# A nanobody against a Cellvibrionales ketosteroid isomerase

The starting design is a 113-residue nanobody (VHH), and its target is a ketosteroid isomerase from Cellvibrionales. Every structure here is a computer model, and every verdict on binding is a prediction drawn from the modeled interface, with nothing measured.

Target sequence: MSISVLENAKPHPARTASMKSIQAVESKDRESWLSMWHPDGIIEDPVGVSPLNPEGDGHQGIEKITAFYDNVIANSNTHFHIRESFACGNECANVGTITGKTEDGSVTRCELVMVYKVDDDGKVLSLRAFWEFDELINDIF

Starting nanobody: DVQLQASGGGSVQAGGSLRLSCVASQNLSSFLYMGWYRQVPGSQRERVALIFGTYKKYAGSVEGRFTISRDNAKNSIYLQMNNLKPEDSAVYYCRANRSRSYWGQGTQVTVSS

Predicted complex (target, then binder):
């Protein structure tokens, strides 16, 4: 696990939220991860119309965000490797790689940009993840 | 845990069709992706088809002839195999993946000239 770029960067509310989100995902800490969200928050992962979100409208609200955790995050073996982090306004963009380890020992890799947006209290308003679906398919097939 | 039961194999002449079925013991929505693979004795297991959400991908050797599909109401995934060739003869395995892969027991397909 490599989030030292986040730990060593200037403190910023959105960067801090992104770091806590990553830590909660990797440790499977459901309660902590869910508590970070504004009740009207949205997850777009990936952003836009995709086979994982045919309508392209994301996972809006705490009910759908909870379902996203239970159906996707809880069933994953995901680790984050952040190379660059840029904080602006109430948002932070992180550039890096998500890796997943399958039961047969193979490693999948997904290059992405993740953008977190927070409210004045530091609650996550949105997560927008930019990654290319076809690249993931090449790894899992 | 999770059980996958593959069926629908058999013997058919070249040019024929078969439809394989794979029934899961859990809702298909609980899996991230599913697929079909095949193996000939003495060879490595090879990819045939994958379904992930609305996305489908095929090995080049079967594209245009095989179609993967799913029926959530029956907890089943299918492989429709058309214009079968002797080289399609193999044991076909279904796969479903969530946090790990689960595999069916296989179903034999034999295509004669």
């Amino acid at each position: 696990m490599s989030i030292s770029v986040l730990e060593n960067a200037k403190p910023h509310p959105a960067r801090t939220a992104s770091m806590k989100s990553i830590q909660a995902v990797e440790s499977k800490d459901r309660e902590s991860w869910l508590s970070m969200w504004h009740p009207d928050g949205i997850i777009e992962d990936p952003v836009g119309v995709s086979p994982l979100n045919p309508e392209g409208d994301g996972h809006q609200g705490i009910e759908k965000i909870t379902a996203f955790y239970d159906n996707v995050i809880a069933n994953s073996n995901t680790h984050f490797h952040i190379r660059e982090s840029f904080a602006c306004g109430n948002e932070c963009a992180n550039v890096g790689t998500i890796t997943g380890k399958t039961e047969d020992g193979s490693v999948t890799r997904c290059e992405l940009v993740m953008v977190y947006k927070v409210d004045d209290d530091g609650k996550v308003l949105s997560l927008r993840a930019f990654w290319e679906f076809d690249e993931l398919i090449n790894d899992i097939f | 845990d999770v059980q996958l039961q593959a069926s629908g194999g058999g013997s058919v002449q070249a040019g024929g069709s078969l439809r394989l079925s794979c029934v899961a013991s859990q809702n298909l929505s609980s899996f991230l992706y599913m697929g079909w693979y095949r193996q000939v004795p003495g060879s490595q297991r090879e990819r045939v088809a994958l379904i992930f959400g609305t996305y489908k991908k095929y090995a080049g050797s079967v594209e245009g002839r095989f179609t993967i599909s799913r029926d959530n109401a029956k907890n089943s995934i299918y492989l429709q195999m058309n214009n079968l060739k002797p080289e399609d003869s193999a044991v076909y395995y279904c796969r479903a993946n969530r946090s790990r892969s689960y595999w069916g027991q296989g179903t034999q397909v034999t295509v004669s000239s």

Residues are numbered sequentially along each chain, without an antibody numbering scheme.

The nanobody sits against a hydrophobic patch made of the target's Pro51, Leu52, Phe133, Ile137, Ile140 and Phe141. It covers this patch with Leu50, Phe52, Tyr55 and Lys57 from CDR2, Tyr33 from CDR1 and Arg47 from the framework. In CDR3, Arg95 hydrogen-bonds to the backbone of the target's Ile140, while Arg98, Ser99 and Arg100 meet a polar edge at the target's Asn75 and Glu103.

## The polar edge and the neighboring aromatics

The first variant is Arg98→Thr + Ser99→Tyr. Both original residues lie against the target's Asn75, and Ser99 also forms a backbone-to-backbone hydrogen bond with it. For this variant, we'd expect weaker binding than for the starting design.

Both replacements keep those contacts, and Tyr99 adds the target's Ser76, Asn77 and Glu103. The nanobody's Arg47 and Thr54 gain hydrogen bonds to the target's backbone, but Arg95 loses its bond to Ile140. That loss may outweigh the gains, though neither substitution can be singled out.

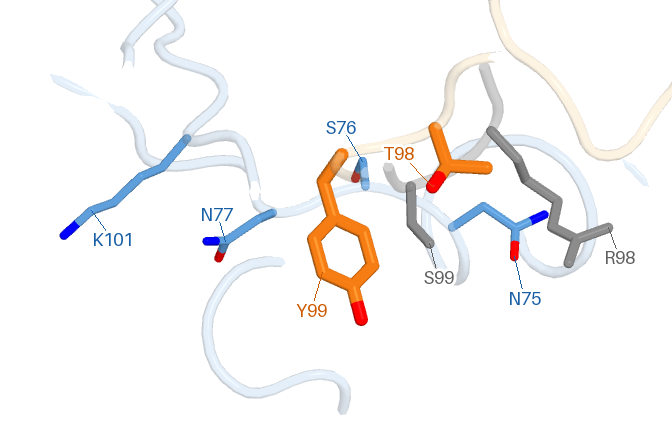
Arg98→Thr + Ser99→Tyr near the target's Asn75, Ser76, Asn77 and Lys101, with old side chains in gray, new ones in orange and target residues in blue. In every panel, a dashed line is a polar contact in that particular model; only those that persist from model to model count as bonds in the text.

Tyr55→Pro replaces a ring that rests on the target's Pro51, Phe133 and Ile137. Computed against the best design so far, the outcome is strongly negative for binding. The nanobody no longer settles into a reliable pose. Proline has little reach and restricts the backbone, so it probably distorts CDR2 as well as uncovering the patch.

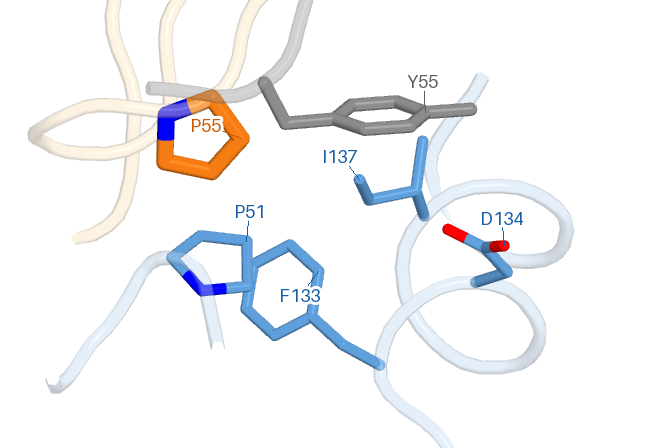
Tyr55→Pro beside the target's Pro51, Phe133, Asp134 and Ile137.

In Tyr33→His + Arg100→Lys, the original residues touch the target's Ile140 and Glu103, respectively. Predicted binding is worse than that of the best design so far. Both contacts survive, and the nanobody's Ser30, Arg47 and Thr54 gain hydrogen bonds, yet Arg95 again lets go of Ile140. That lost bond could be responsible, as could a smaller, more polar ring against isoleucine.

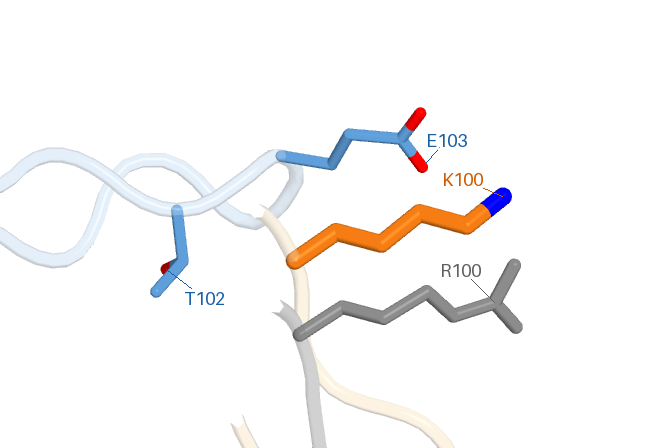
Arg100→Lys beside the target's Thr102 and Glu103.

Asn97→Val changes a CDR3 residue that has no steady contact with the target. In this variant, the modeled interaction is weakened, and the pose becomes uncertain. Direct contacts do not explain this; the asparagine may help shape the loop.

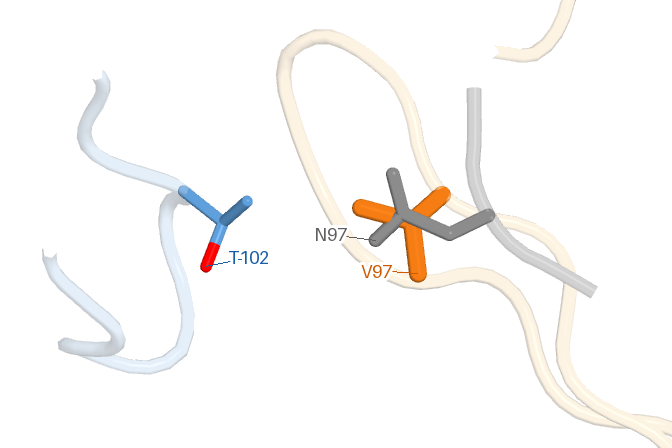
Asn97→Val near the target's Thr102.

Tyr33→Met + Ser99→Thr alters both the ring on the target's Ile140 and the residue backbone-bonded to its Asn75. We'd expect binding to be far weaker than for the best design so far. No dependable pose emerges. Losing the flat ring or adding a branched side chain in CDR3 could each disturb the fit.

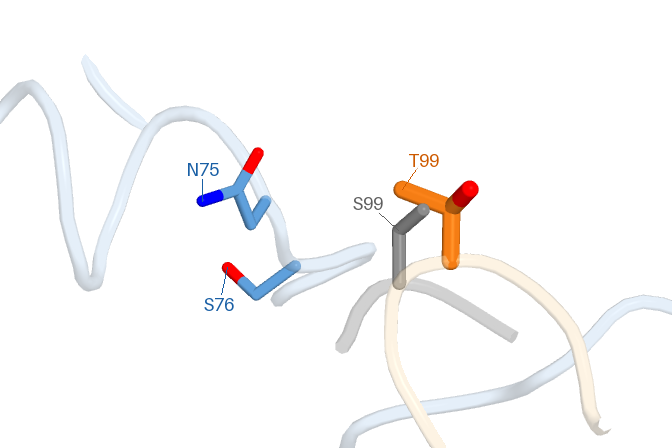
Ser99→Thr beside the target's Asn75 and Ser76.

## Around the target's Ile137, Ile140 and Phe141

Tyr55→Leu returns to the ring covering the target's Pro51, Phe133 and Ile137. The computed outcome is about flat for binding, and the starting design stays in place. Leucine keeps Pro51 and Ile137 but loses Phe133. Unlike proline, it seems to supply enough nonpolar surface without straining the loop, suggesting that an aromatic ring is optional here.

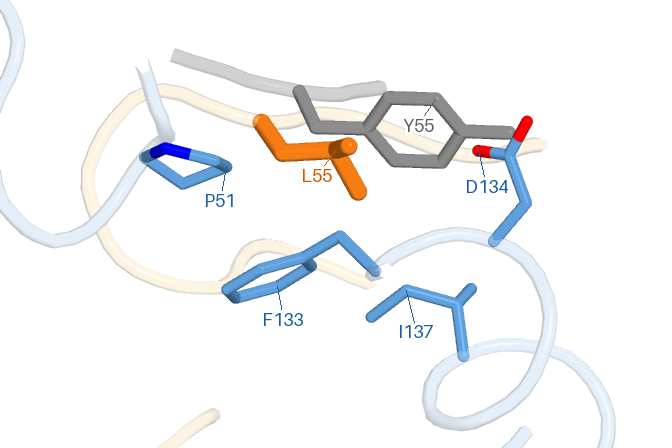
Tyr55→Leu beside the target's Pro51, Phe133, Asp134 and Ile137.

Arg95→Asn shortens the side chain that hydrogen-bonds to the backbone of the target's Ile140. Predicted binding falls below that of the best design so far. Asn95 makes no lasting contact, and the nanobody's Leu50 also slips off Ile140, although its Ser30 gains a backbone hydrogen bond to the target's Asn75. Arginine's length is probably needed to secure this end of the patch.

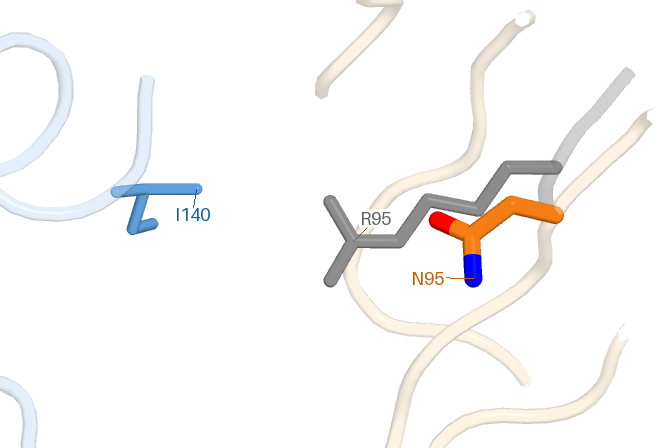
Arg95→Asn near the target's Ile140.

Lys57→His replaces a residue lying against the target's Ile137 and Phe141. The modeled interaction is weakened, with no clear placement for the nanobody. Lysine's flexible carbon chain can lie along hydrophobic groups while its charge stays in water, which a rigid ring may be unable to imitate.

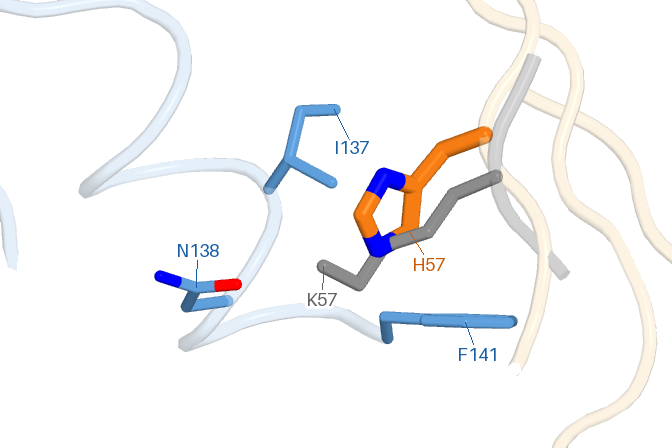
Lys57→His beside the target's Ile137, Asn138 and Phe141.

Leu50→Ala trims a side chain that touches the target's Ile137, Ile140 and Phe141. We'd expect much weaker binding than for the best design so far. The model yields no trustworthy pose, probably because a methyl group leaves a cavity where leucine fits among these residues.

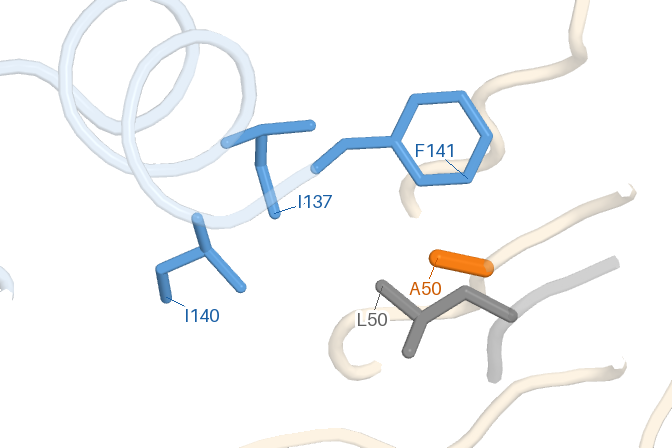
Leu50→Ala beside the target's Ile137, Ile140 and Phe141.

## CDR2 and CDR1 across the hydrophobic patch

Gly53→Phe adds a side chain where the nanobody only grazes the target's Pro51. The computed outcome is positive for binding, and this variant becomes the best design so far.

Phe53 rests against the target's Leu52 and Val72. The nanobody's Leu32 now also meets Val72, and its Ser99 gains a hydrogen bond to the backbone of the target's Ser76. The ring likely fills unused space and extends the buried nonpolar surface, while leaving the existing contacts in place.

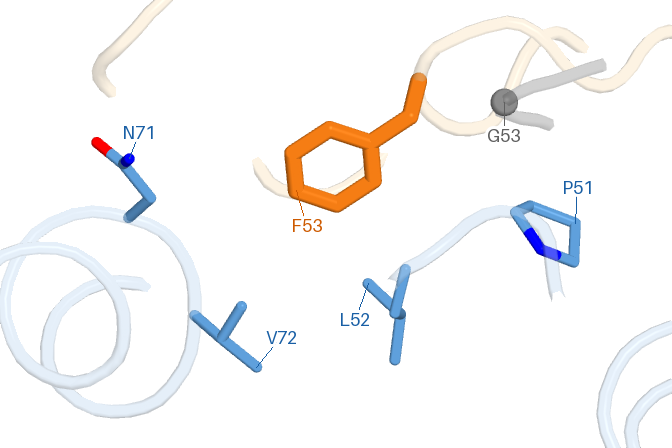
Gly53→Phe beside the target's Pro51, Leu52, Asn71 and Val72.

Tyr33→Leu, made with Phe53 in place, exchanges the ring on the target's Ile140 for an aliphatic side chain. Predicted binding is far worse than that of the best design so far, and the pose is unresolved. Taken with the histidine and methionine variants, this suggests that the position needs tyrosine's size and shape, with hydrophobicity alone being insufficient.

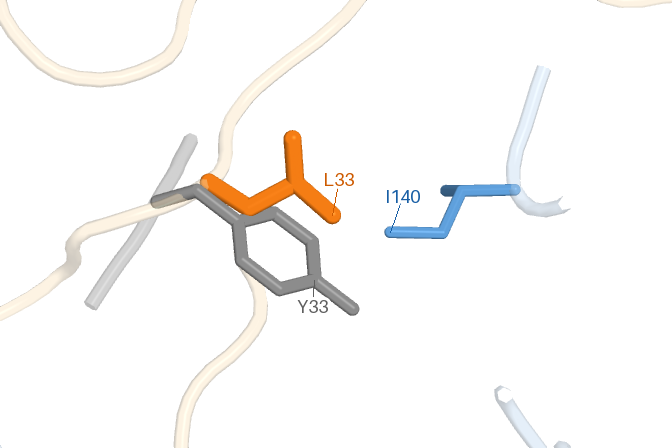
Tyr33→Leu beside the target's Ile140.

Tyr55→Trp + Lys57→Trp enlarges two neighbors that share the target's Ile137, with Tyr55 also touching Pro51 and Phe133, and Lys57 touching Phe141. The modeled interaction is greatly weakened, and no convincing pose is found. Two bulky rings may crowd an already occupied surface, though their separate effects are unknown.

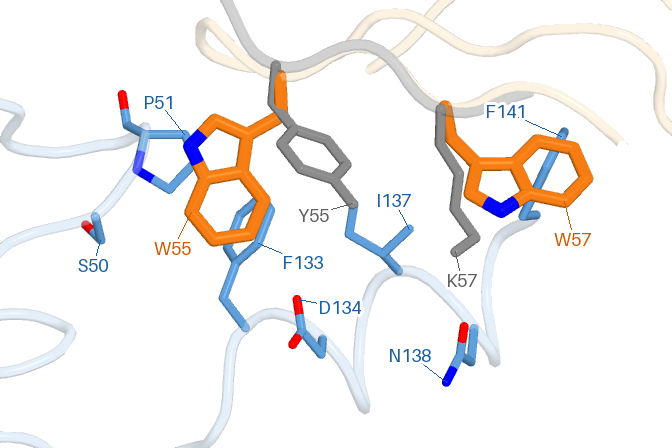
Tyr55→Trp + Lys57→Trp, laid onto the earlier design's pose, near the target's Pro51, Phe133, Ile137 and Phe141.

In Ser30→Asp + Leu50→Phe, the serine only brushes the target's Asn75, while the leucine sits among its Ile137, Ile140 and Phe141. We'd expect weaker binding than for the best design so far.

The nanobody adopts a different pose, with Phe50 on the target's Pro51 and Asp30 making no consistent contact. Together with the alanine result, this hints at a space sized for leucine, although the new charge may also contribute.

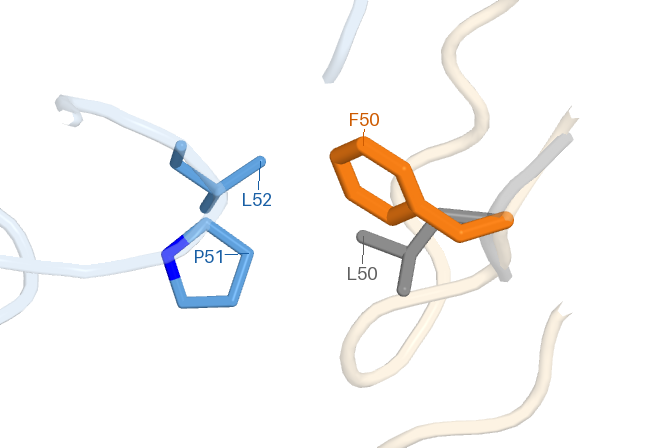
Leu50→Phe near the target's Pro51 and Leu52, with the old binder laid onto the new pose.

## The Asn75 edge and the rim of the patch

Ser99→Gly removes a CDR3 side chain. At this point, Ser99 has its backbone bond with the target's Asn75, hydrogen-bonds to Ser76 and Asn77, and leans against Asn77. The computed outcome is positive for binding, so Gly99 is carried forward alongside Phe53.

Glycine retains only the backbone bond with Asn75, so the contacts do not explain the gain. Its flexibility may let the loop sit with less strain. This fits the poorer predictions with tyrosine and threonine here, although each came with another substitution.

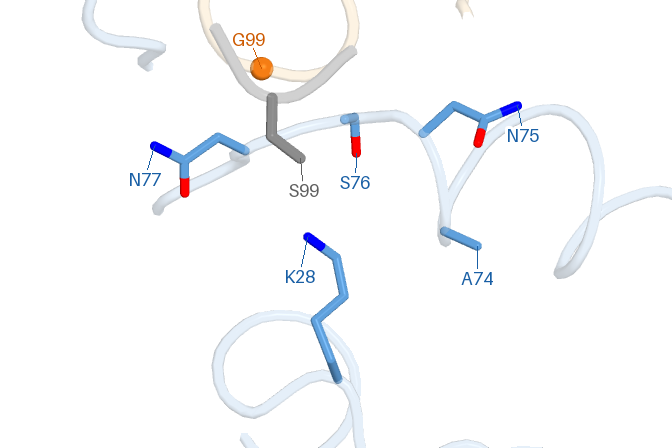
Ser99→Gly near the target's Ala74, Asn75, Ser76 and Asn77.

Thr54→Asp + Arg98→Asn changes a threonine with no steady target contact and an arginine lying against the target's Asn75. Predicted binding is better than that of the best design so far, and both substitutions are kept.

Asp54 makes no steady contact either, Asn98 stays on Asn75, and the nanobody's Arg100 now forms a salt bridge with the target's Glu103. Removing a nearby positive charge may help Arg100 settle there, but the gain belongs to the pair of substitutions.

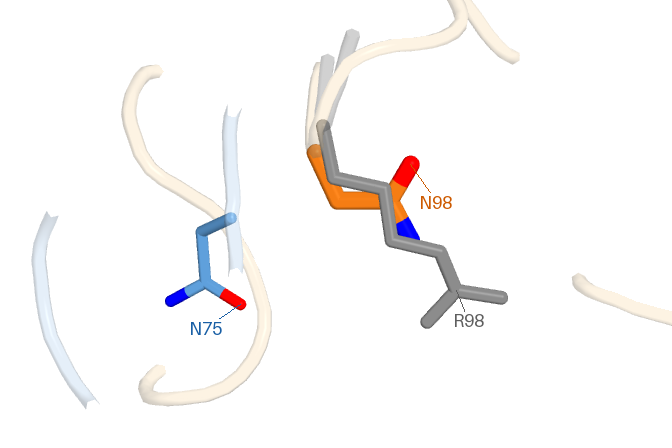
Arg98→Asn beside the target's Asn75.

Tyr33→Leu + Tyr58→Phe changes the ring on the target's Ile140 and another that just skims its Phe141. The modeled interaction is greatly weakened, and the nanobody's placement is unreliable. Leu33 alone had a similar effect earlier and is the likely cause, so little can be concluded about Phe58.

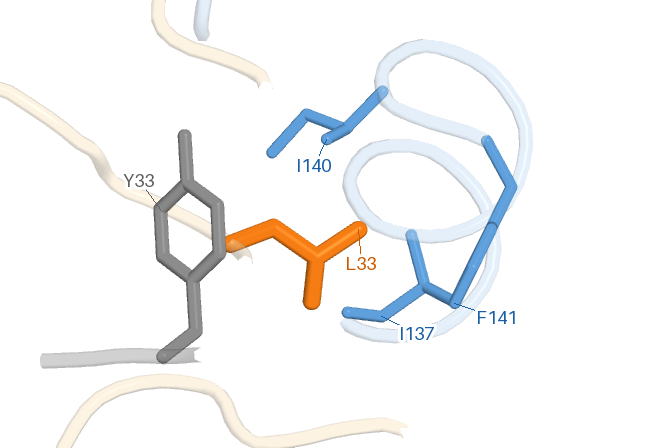
Tyr33→Leu near the target's Ile137, Ile140 and Phe141.

## What this target wants from a binder

The best design overall carries Gly53→Phe + Thr54→Asp + Arg98→Asn + Ser99→Gly. Its predicted binding is far better than that of the starting design, and its interface is modeled with confidence.

Final nanobody: DVQLQASGGGSVQAGGSLRLSCVASQNLSSFLYMGWYRQVPGSQRERVALIFFDYKKYAGSVEGRFTISRDNAKNSIYLQMNNLKPEDSAVYYCRANNGRSYWGQGTQVTVSS

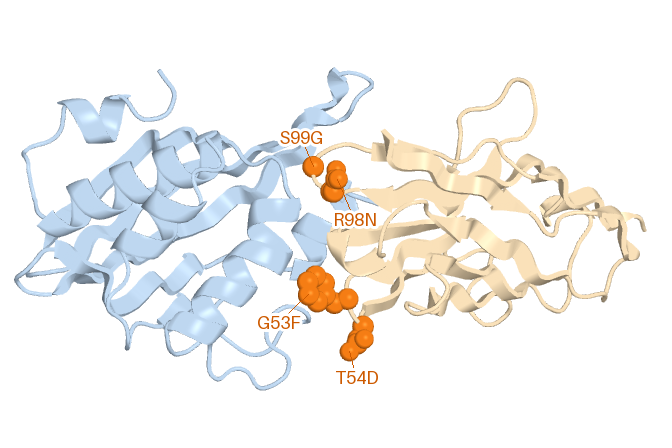
The whole final complex, with the target in pale blue, the nanobody in pale orange and side chains that differ from the start as orange spheres.

On the hydrophobic patch, the predictions favor closely fitted side chains. The nanobody's Tyr33 and Leu50, with the carbon chain of Lys57, cover the target's Ile137, Ile140 and Phe141, while the long Arg95 reaches the backbone of Ile140. Its Phe52 and Arg47 also contact the patch but were never varied. Position 55 accepts tyrosine or leucine, and a phenylalanine at 53 extends coverage over the target's Leu52.

At the polar edge, they favor a glycine at the nanobody's position 99, backbone-bonded to the target's Asn75, and Arg100 paired with the target's Glu103. Asn97 is worth retaining, and Asn98 and Asp54 are supported as a pair.

The predictions argue against replacing the nanobody's Tyr33, shortening Arg95, resizing Leu50, putting proline at 55 or placing a ring at 57. Extra contacts alone are a poor guide, since variants that add hydrogen bonds while loosening the hold on the target's Ile140 are predicted to bind less well.